A binder to this site on an archaeal polymerase nucleotidyl transferase domain-containing protein faces a mixed chemical problem. Clustered carboxylates, which are costly to remove from water without polar partners, lie beside aliphatic and aromatic side chains that invite nonpolar packing. The binder considered here is an antibody Fv.

Target sequence: MDRKKALIKDLSIFKNKINKKYSVDKMIFFGSRAKGKPKKDSDIDMVIVSKYFQGKKFRYRPLGMYTYWNLDYPVDFLCYTPEEFDKLKNQVTIVKEAVKEGIEI

Starting Fv: VH: QVQLQESGPGLVKPSETLSLTCTVSGFSMSSAKIHWVRQAPGKGLEWLGVIWNGVQTFYNTPFTSRLTISVDTSKNQFSLKLSSVTAADTAVYYCARHRSLVLDHWGQGTLVTVSS VL: EIVLTQSPDFQSVTPKEKVTITCRASQSLKNYLHWYQQKPDQSPKLLIKHATTLESGIPSRFSGSGSGTDFTLTINSLEAEDAATYYCQQSVSGFSTFGQGTKLEIK

Co-folded model of the target and the binder:
């Protein structure tokens, strides 16, 4: 229980660290680790929203953020522009799942 | 206890649709990330795509117009469909589970031959 | 687009030798590079995750090193059973790419 609170605090530090370059509009922590008691080998799933991603191919957007990641957890980043996020959050997508069940950092 | 098993027709005619299933057990499907990977005879591994949490697909660029990955949770099955096949689509097809950013469990693979 | 280039494509090896296989990425991956072993007529098997972490049940003669764009798989004292094809793989946010493979055969 305190490990989840510690993780959320560490994610807030990570958000602040990347914000200078990426101007993060939203960061949402979701998936099994966000909803239950975390285990060491569980993935962290993250939605990141920023206009920085405008004009960049979706599959390559996360690469720069891995250089800032120093937590001892595997992470998957899903990176969207604000326009993409606003559209996808209202459709049957992983973004809607993240908004519905995730934790905004 | 994690198991994945591919099944499919073995032989498919050119221009038709290749359909495969991956039957899974030993893990929750609702949070699963299942990849499809193929290997042409004597060749290397080629990543096709993934379905995340039964809702979000990502496809390798060459396959975006022909590939569909889906799920049927009532049957514990993931499915792959590849349309308009040619001899170049002859391969062993694998499904694999994504955990900790790696493919930690693989099915045994199923050979599909595209031949007229 | 991320391209993984392995070297060598093929190597004939003697038991007990140290064997080194390299994987070069066209873009920095930090440590999100993984290694798989595939024996003839078998499915790939995970050896090393996140560049350096040995998967449970894999012999300690296997090790991985590197970060960024240059990665190495090492077999410190080759056993006959290590004859296989080895693949590097990147995985970033659901997308994946494999290297072309390195085949090891026993002399």
């Amino acid at each position: 229980m305190d490990r989840k609170k510690a993780l959320i605090k560490d994610l807030s530090i990570f958000k602040n660290k990347i914000n200078k370059k990426y101007s993060v509009d939203k960061m949402i922590f979701f998936g099994s680790r966000a909803k239950g008691k975390p285990k060491k080998d569980s993935d962290i799933d993250m939605v990141i929203v920023s206009k920085y991603f405008q004009g960049k191919k979706f599959r390559y957007r996360p690469l720069g953020m891995y250089t800032y990641w120093n937590l001892d957890y595997p992470v998957d980043f899903l990176c969207y522009t604000p326009e993409e996020f606003d559209k996808l959050k209202n459709q049957v997508t992983i973004v809607k799942e993240a908004v519905k069940e995730g934790i905004e950092i | 206890q994690v198991q994945l098993q591919e099944s499919g027709p073995g032989l498919v005619k050119p221009s038709e649709t290749l359909s495969l299933t991956c039957t899974v057990s030993g893990f929750s499907m609702s949070s699963a990330k299942i990849h499809w990977v193929r290997q042409a005879p004597g060749k290397g591994l080629e990543w096709l795509g993934v379905i995340w949490n039964g809702v979000q697909t990502f496809y390798n660029t060459p396959f975006t117009s022909r590939l569909t990955i889906s799920v049927d949770t009532s049957k514990n099955q993931f499915s792959l469909k590849l349309s308009s096949v040619t001899a170049a689509d002859t391969a062993v097809y694998y499904c694999a589970r994504h955990r900790s950013l790696v493919l930690d469990h693989w099915g045994q693979g199923t050979l599909v031959t595209v031949s007229s | 687009e991320i391209v993984l280039t392995q070297s060598p494509d093929f190597q004939s090896v003697t038991p007990k030798e140290k064997v080194t296989i390299t994987c070069r990425a066209s873009q920095s991956l930090k440590n999100y590079l993984h290694w798989y072993q595939q024996k003839p007529d078998q499915s790939p098997k995970l050896l090393i995750k996140h560049a350096t972490t040995l998967e449970s049940g894999i012999p300690s003669r296997f090790s991985g090193s590197g970060s960024g764009t240059d990665f190495t798989l090492t077999i410190n004292s080759l056993e006959a059973e290590d004859a296989a094809t080895y693949y590097c793989q990147q995985s970033v946010s659901g997308f994946s790419t494999f290297g072309q493979g390195t085949k090891l055969e026993i002399k």

All structures are computed, and every verdict on binding is a prediction from scoring a modelled interface, not a measurement. Binder residues carry H: or L: for the heavy or light chain, target residues have no prefix, and numbering is sequential along each chain.

In the starting model, H:Lys33 forms salt bridges with Asp43, Asp45 and Asp76. CDR-H2 rests against Leu78 and Ile94, while the light chain covers the helical stretch from Phe58 to Tyr66. Each candidate is built from, and compared with, the best design so far, called the working design.

## Candidate 1: H:F58Y

H:F58Y adds a hydroxyl to a CDR-H2 ring that contacts the target's Phe58 and Leu78. Predicted affinity decreases, and the mutation is dropped. Tyrosine keeps Phe58 but loses Leu78, suggesting that accommodating the hydroxyl displaces the ring.

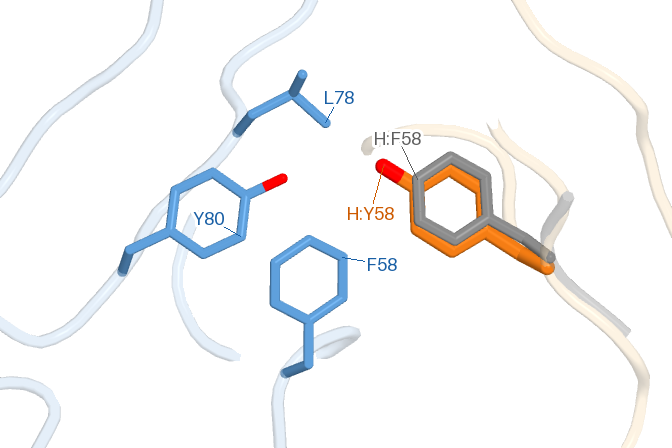
H:F58Y near target Phe58, Leu78 and Tyr80, with the old side chain gray, the new one orange and target residues blue. The close-ups each come from a single predicted structure, whose polar contacts are dashed; only those that persist from model to model count as bonds in the text.

## Candidate 2: H:W52V and L:H50M

H:W52V shrinks the CDR-H2 tryptophan lying against Asp76 and Leu78, while L:H50M replaces a CDR-L2 histidine that grazes Pro74. The pair is predicted to be severely damaging and is discarded. No reliable pose emerges, so loss of the broad indole surface is only a plausible cause.

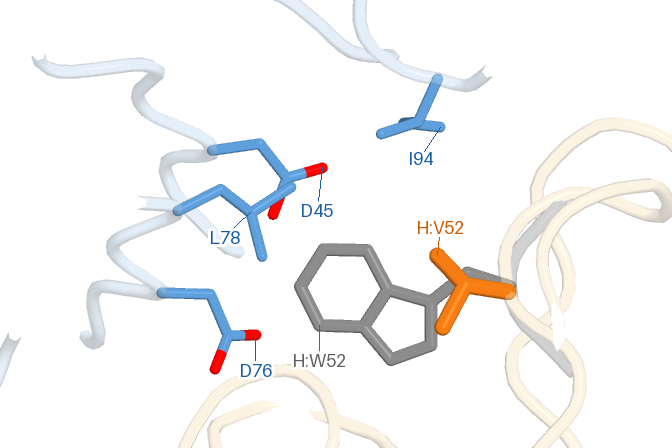
H:W52V laid onto the earlier design's pose, near Asp45, Asp76, Leu78 and Ile94.

## Candidate 3: H:F58Y and H:L101Q

H:F58Y again alters the ring on Phe58 and Leu78, now alongside H:L101Q in CDR-H3, where leucine only brushes Asp43, Val75 and Asp76. The candidate is inferior by the score and is set aside. Glutamine hydrogen-bonds to Tyr66 and the Val75 backbone, but these gains apparently fail to offset the ring's loss of Leu78 and a lost bond between L:Glu1 and Tyr60.

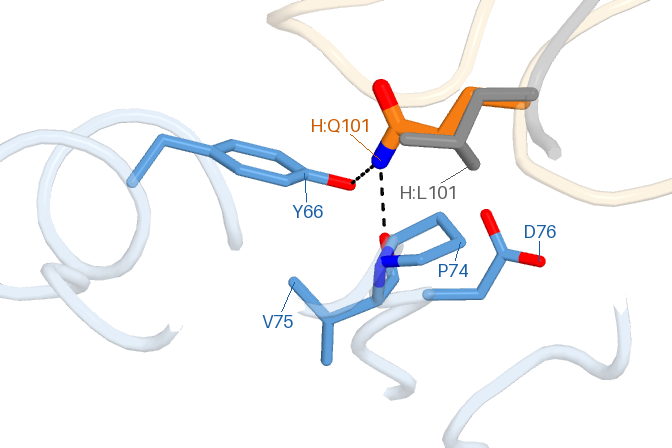
H:L101Q beside Tyr66, Pro74, Val75 and Asp76.

## Candidate 4: H:K33L and H:L101V

H:K33L removes the CDR-H1 charge that meets the aspartate cluster, and H:L101V shortens the leucine at the cluster's edge. Predicted affinity decreases sharply, so the starting design stands. The complex cannot be modelled with confidence, but leaving the carboxylates without their counter-charge is a likely penalty.

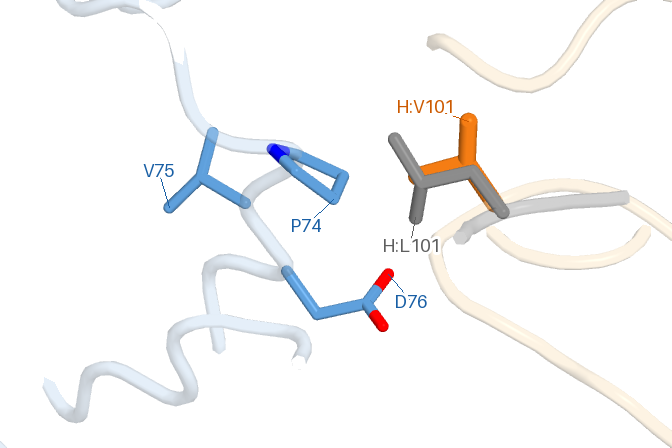
H:L101V laid onto the earlier design's pose, near Pro74, Val75 and Asp76.

## Candidate 5: H:Q56K

In CDR-H2, H:Q56K replaces a glutamine resting on Ile94. The mutation is predicted to be damaging and is not kept. Lysine finds no stable contact, perhaps because its charge favors solvent over this nonpolar surface.

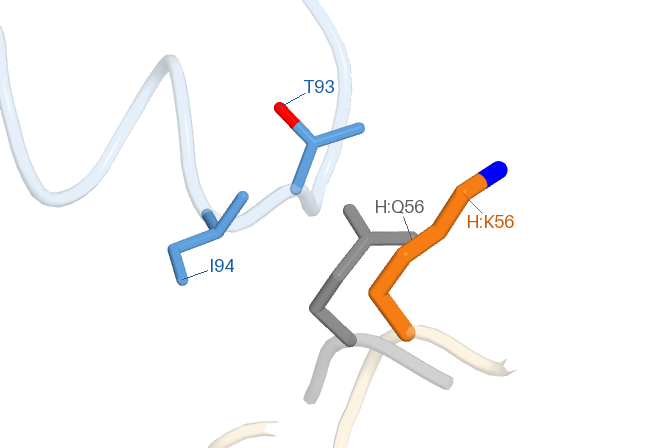
H:Q56K with Thr93 and Ile94.

## Candidate 6: H:N53Y

H:N53Y enlarges a CDR-H2 asparagine that touches Ile94 and hydrogen-bonds to Glu97. Predicted affinity increases, and this becomes the working design. Tyrosine gives up Glu97 but retains Ile94, reaches Phe30, Gly31 and Asp45, and hydrogen-bonds to Asp45. A ring tipped with a hydroxyl probably suits this partly nonpolar, partly acidic surface. Elsewhere, H:His98 gains a bond to Asp43 and L:Gln27 meets Leu63, although H:Arg99 approaches the like-charged Lys39.

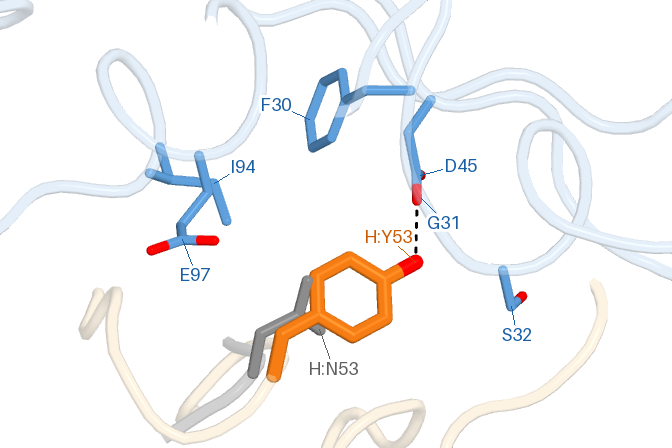
H:N53Y among Phe30, Gly31, Asp45, Ile94 and Glu97.

## Candidate 7: H:H98R

H:H98R replaces the CDR-H3 histidine now bonded to Asp43. It is predicted to be tolerated, without clear gain, and histidine stays. Arginine forms a salt bridge with Asp76 instead, apparently exchanging one polar interaction for another of similar worth.

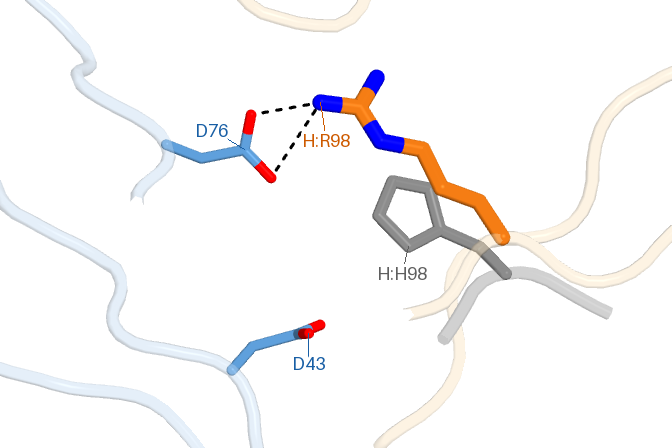
H:H98R with Asp43 and Asp76.

## Candidate 8: H:V55I and L:S93A

H:V55I extends a CDR-H2 valine on Ile94. L:S93A removes the hydroxyl from a CDR-L3 serine that touches Arg59 and Pro62 and bonds to the Phe77 backbone. The pair is superior by the score, and both are carried forward. Isoleucine shifts to Thr93 and Glu97, while alanine keeps Arg59 and Pro62 and adds Phe58. The serine's bond may not have repaid the cost of burying a hydroxyl, though the two contributions cannot be separated.

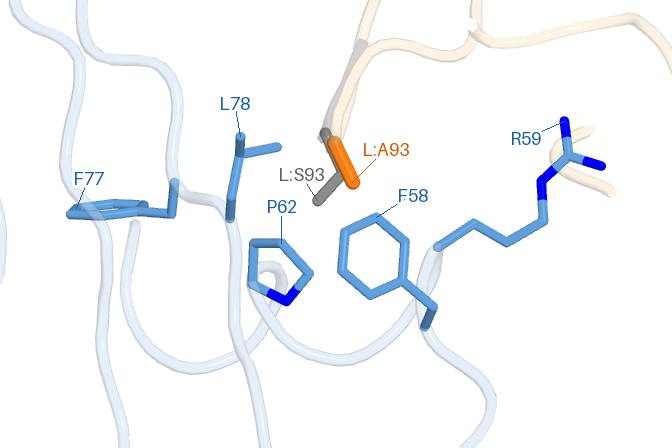
L:S93A near target Phe58, Arg59, Pro62 and Phe77.

## Candidate 9: H:Y53N and L:A93S

H:Y53N and L:A93S restore the original residues in place of the tyrosine reaching Phe30 and Asp45 and the alanine against Phe58, Arg59 and Pro62. Predicted affinity decreases greatly, and neither reversion is kept. The bonds to Glu97 and Phe77 return, but packing shrinks at both positions and the tyrosine's bond to Asp45 disappears. Close packing seems to matter more than the recovered bonds.

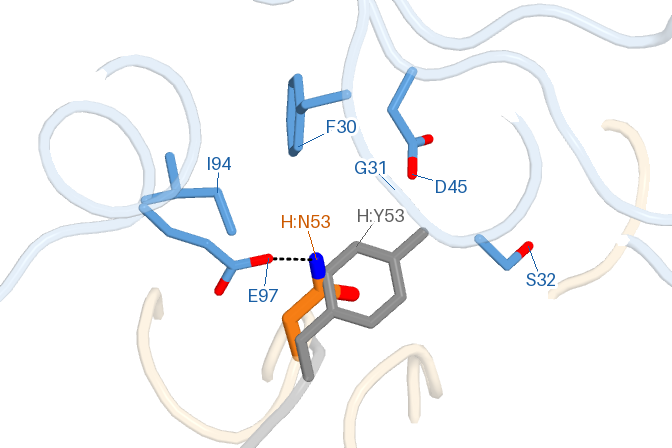
H:Y53N among Phe30, Gly31, Asp45, Ile94 and Glu97.

## Candidate 10: L:A93Y and L:F95Y

L:A93Y and L:F95Y alter CDR-L3 residues that share Phe58 and Arg59, with the alanine also touching Pro62. The result is far inferior by the score and is rejected. L:Tyr93 extends to Asp76, Phe77 and Leu78, but L:Tyr95 loses Phe58, and other loops lose packing. The added bulk may push the Fv out of register.

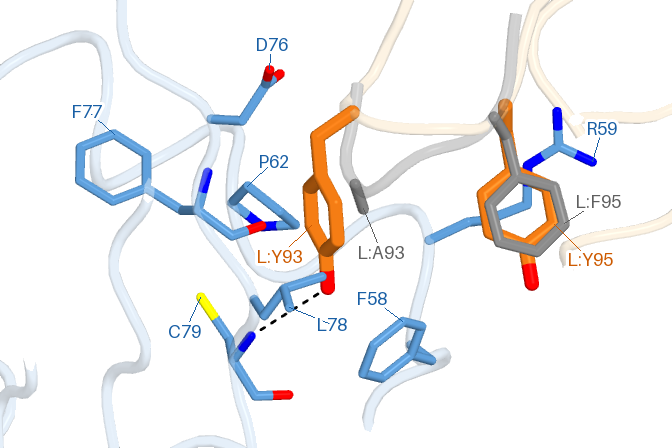
L:A93Y and L:F95Y near target Phe58, Arg59, Pro62, Asp76, Phe77 and Leu78.

## Candidate 11: H:H98V and H:R99Y

In CDR-H3, H:H98V replaces a histidine now only skimming Asp43 and Asp76, and H:R99Y replaces an arginine lying on Asp41 near Lys39. Together they are predicted to be damaging, leaving the working design unchanged. Valine scarcely reaches Asp43, while tyrosine contacts Lys39 and bonds to the Asp41 backbone. Losing a positive charge in this acidic region may outweigh relief of the repulsion from Lys39.

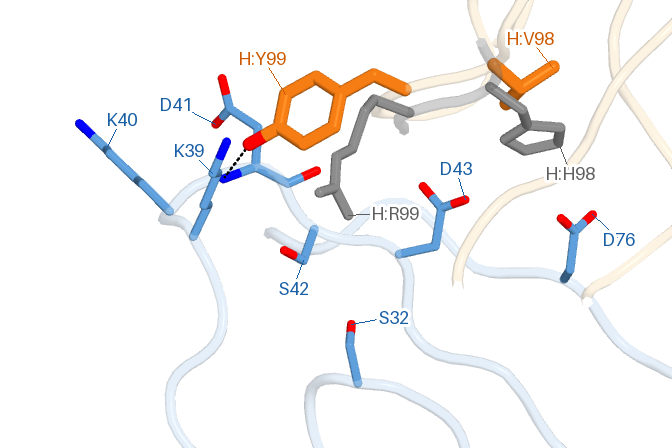
H:R99Y and H:H98V near Lys39, Asp41, Asp43 and Asp76.

## Candidate 12: L:Y32V

L:Y32V removes a CDR-L1 ring that meets Tyr66 and Val75. Predicted affinity is essentially unchanged, and tyrosine is retained. Valine still touches Tyr66, and a new contact between H:Leu101 and Asp76 may compensate for losing Val75.

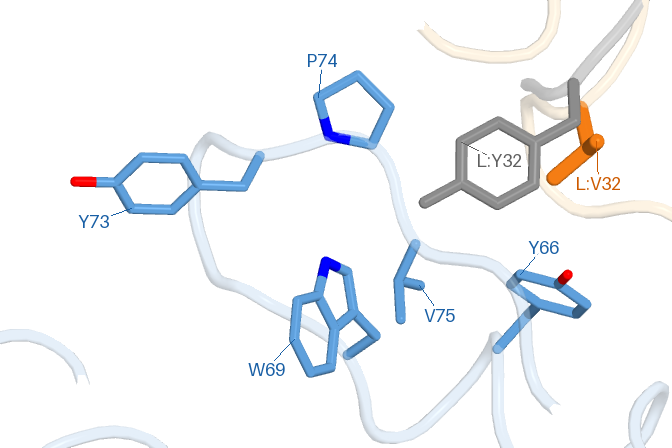
L:Y32V with Tyr66, Trp69, Pro74 and Val75.

## Candidate 13: H:S30Y

H:S30Y enlarges a CDR-H1 serine that has no persistent target contact. The candidate is inferior by the score and is dropped. Tyrosine also makes no lasting contact, so the interface does not explain the result.

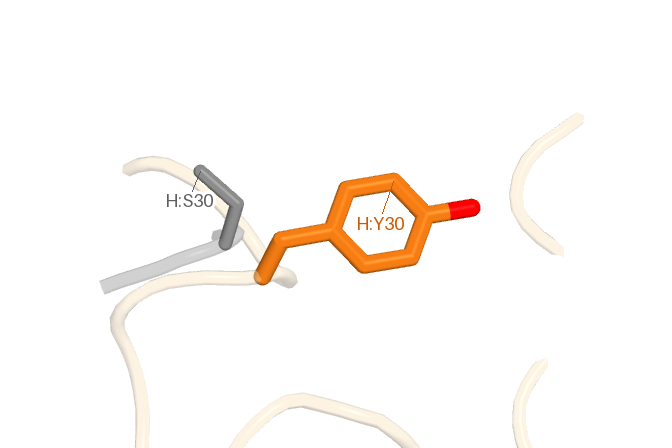
H:S30Y, with no target residue close enough to draw.

## Candidate 14: L:S28P and L:F95L

L:S28P changes a CDR-L1 serine that grazes Leu63, while L:F95L replaces the ring on Phe58 and Arg59. Predicted affinity decreases, and neither is adopted. Proline remains peripheral, and both L:Leu95 and L:Ala93 lose Phe58. Weaker packing there is the likely cost, despite a new bond from L:Thr97 to Arg59.

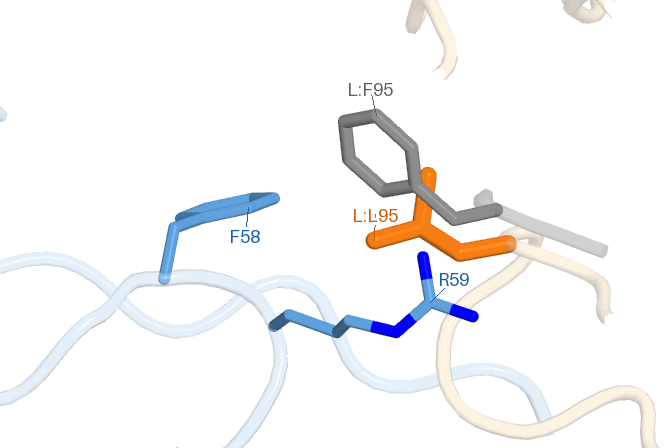
L:F95L beside target Phe58 and Arg59.

## Candidate 15: L:S28F and L:H50M

L:S28F places a ring at the same serine near Leu63, and L:H50M replaces the histidine now resting on Pro74. The combination is predicted to be advantageous and becomes the working design. Phenylalanine reaches Thr67, methionine keeps Pro74, and L:Tyr32 gains contact with Pro74 and a bond to the Val75 backbone. Broader nonpolar coverage may explain the gain, although neither mutation is isolated. Methionine's acceptance here also points toward H:W52V as the main liability in candidate 2.

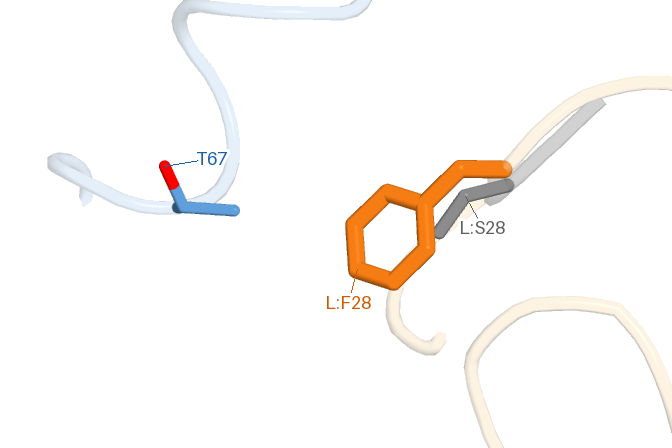
L:S28F beside Thr67.

## Candidate 16: L:Y32L and L:A93S

L:Y32L removes the tyrosine engaging Tyr66, Pro74 and Val75, and L:A93S adds a hydroxyl to the alanine against Phe58, Arg59 and Pro62. By the score this pair is inferior, and it is discarded. Leucine retains only Tyr66, while serine keeps its packing and bonds to the Phe58 and Arg59 backbones. Either the lost tyrosine contacts or desolvation of the serine could be responsible.

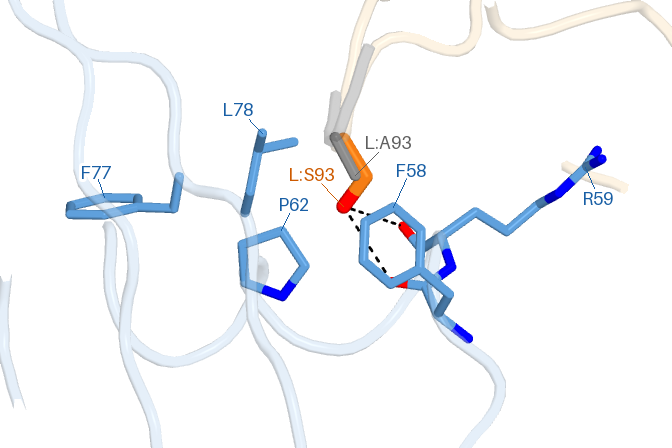
L:A93S near target Phe58, Arg59, Pro62 and Phe77.

## Candidate 17: H:Q56I

H:Q56I substitutes a branched hydrocarbon for the glutamine on Ile94. Predicted affinity decreases steeply, so glutamine stays. Isoleucine touches Thr93 and Ile94, but H:Ile55 loses Thr93 and H:Leu101 loses Asp76. Adjacent isoleucines may crowd each other, though the contacts hardly account for so large an effect.

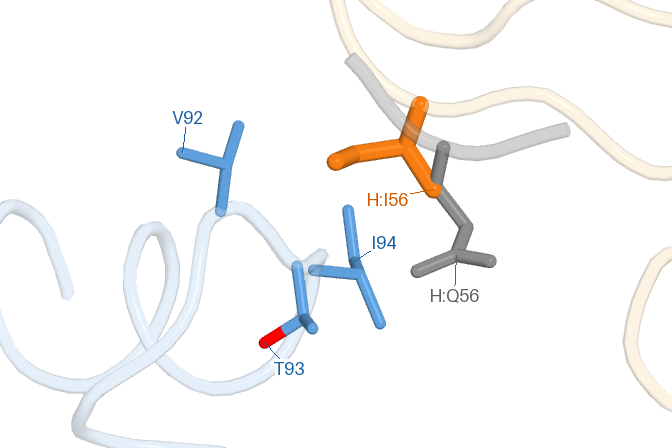
H:Q56I with Val92, Thr93 and Ile94.

## What the target asks of a binder

The best design overall is candidate 15, which carries H:N53Y, H:V55I, L:S28F, L:H50M and L:S93A. It is far superior to the start by the score, and its interface is modelled with confidence.

Final Fv: VH: QVQLQESGPGLVKPSETLSLTCTVSGFSMSSAKIHWVRQAPGKGLEWLGVIWYGIQTFYNTPFTSRLTISVDTSKNQFSLKLSSVTAADTAVYYCARHRSLVLDHWGQGTLVTVSS VL: EIVLTQSPDFQSVTPKEKVTITCRASQFLKNYLHWYQQKPDQSPKLLIKMATTLESGIPSRFSGSGSGTDFTLTINSLEAEDAATYYCQQSVAGFSTFGQGTKLEIK

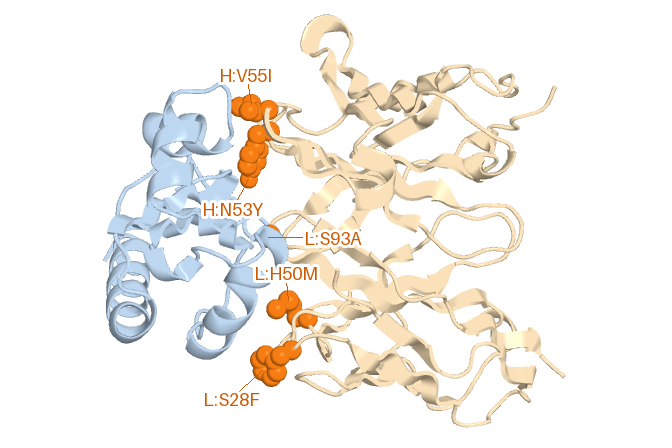
The final complex, with the target pale blue, the binder pale orange and side chains that differ from the start as orange spheres.

At the acidic center, the predictions favor a positive charge, H:Lys33, against Asp43, Asp45 and Asp76, with H:Arg99 beside Asp41. Nearby they favor aromatic side chains: H:Trp52 and H:Phe58 on Leu78, and H:Tyr53, the only gain traced to a single mutation, reaching Phe30 and Asp45. Along the helical stretch they favor a small nonpolar L:Ala93 and an aromatic L:Phe95. Nonpolar H:Ile55, L:Phe28 and L:Met50 complete the surface, although these preferences, like most of the others, rest on paired mutations.

The predictions argue against stripping the central charge or the tryptophan, adding a hydroxyl to H:Phe58, crowding CDR-L3 with tyrosines, placing tyrosine at H:Ser30, or replacing H:Gln56 with lysine or isoleucine. They generally favor preserving close packing over trading it for new hydrogen bonds.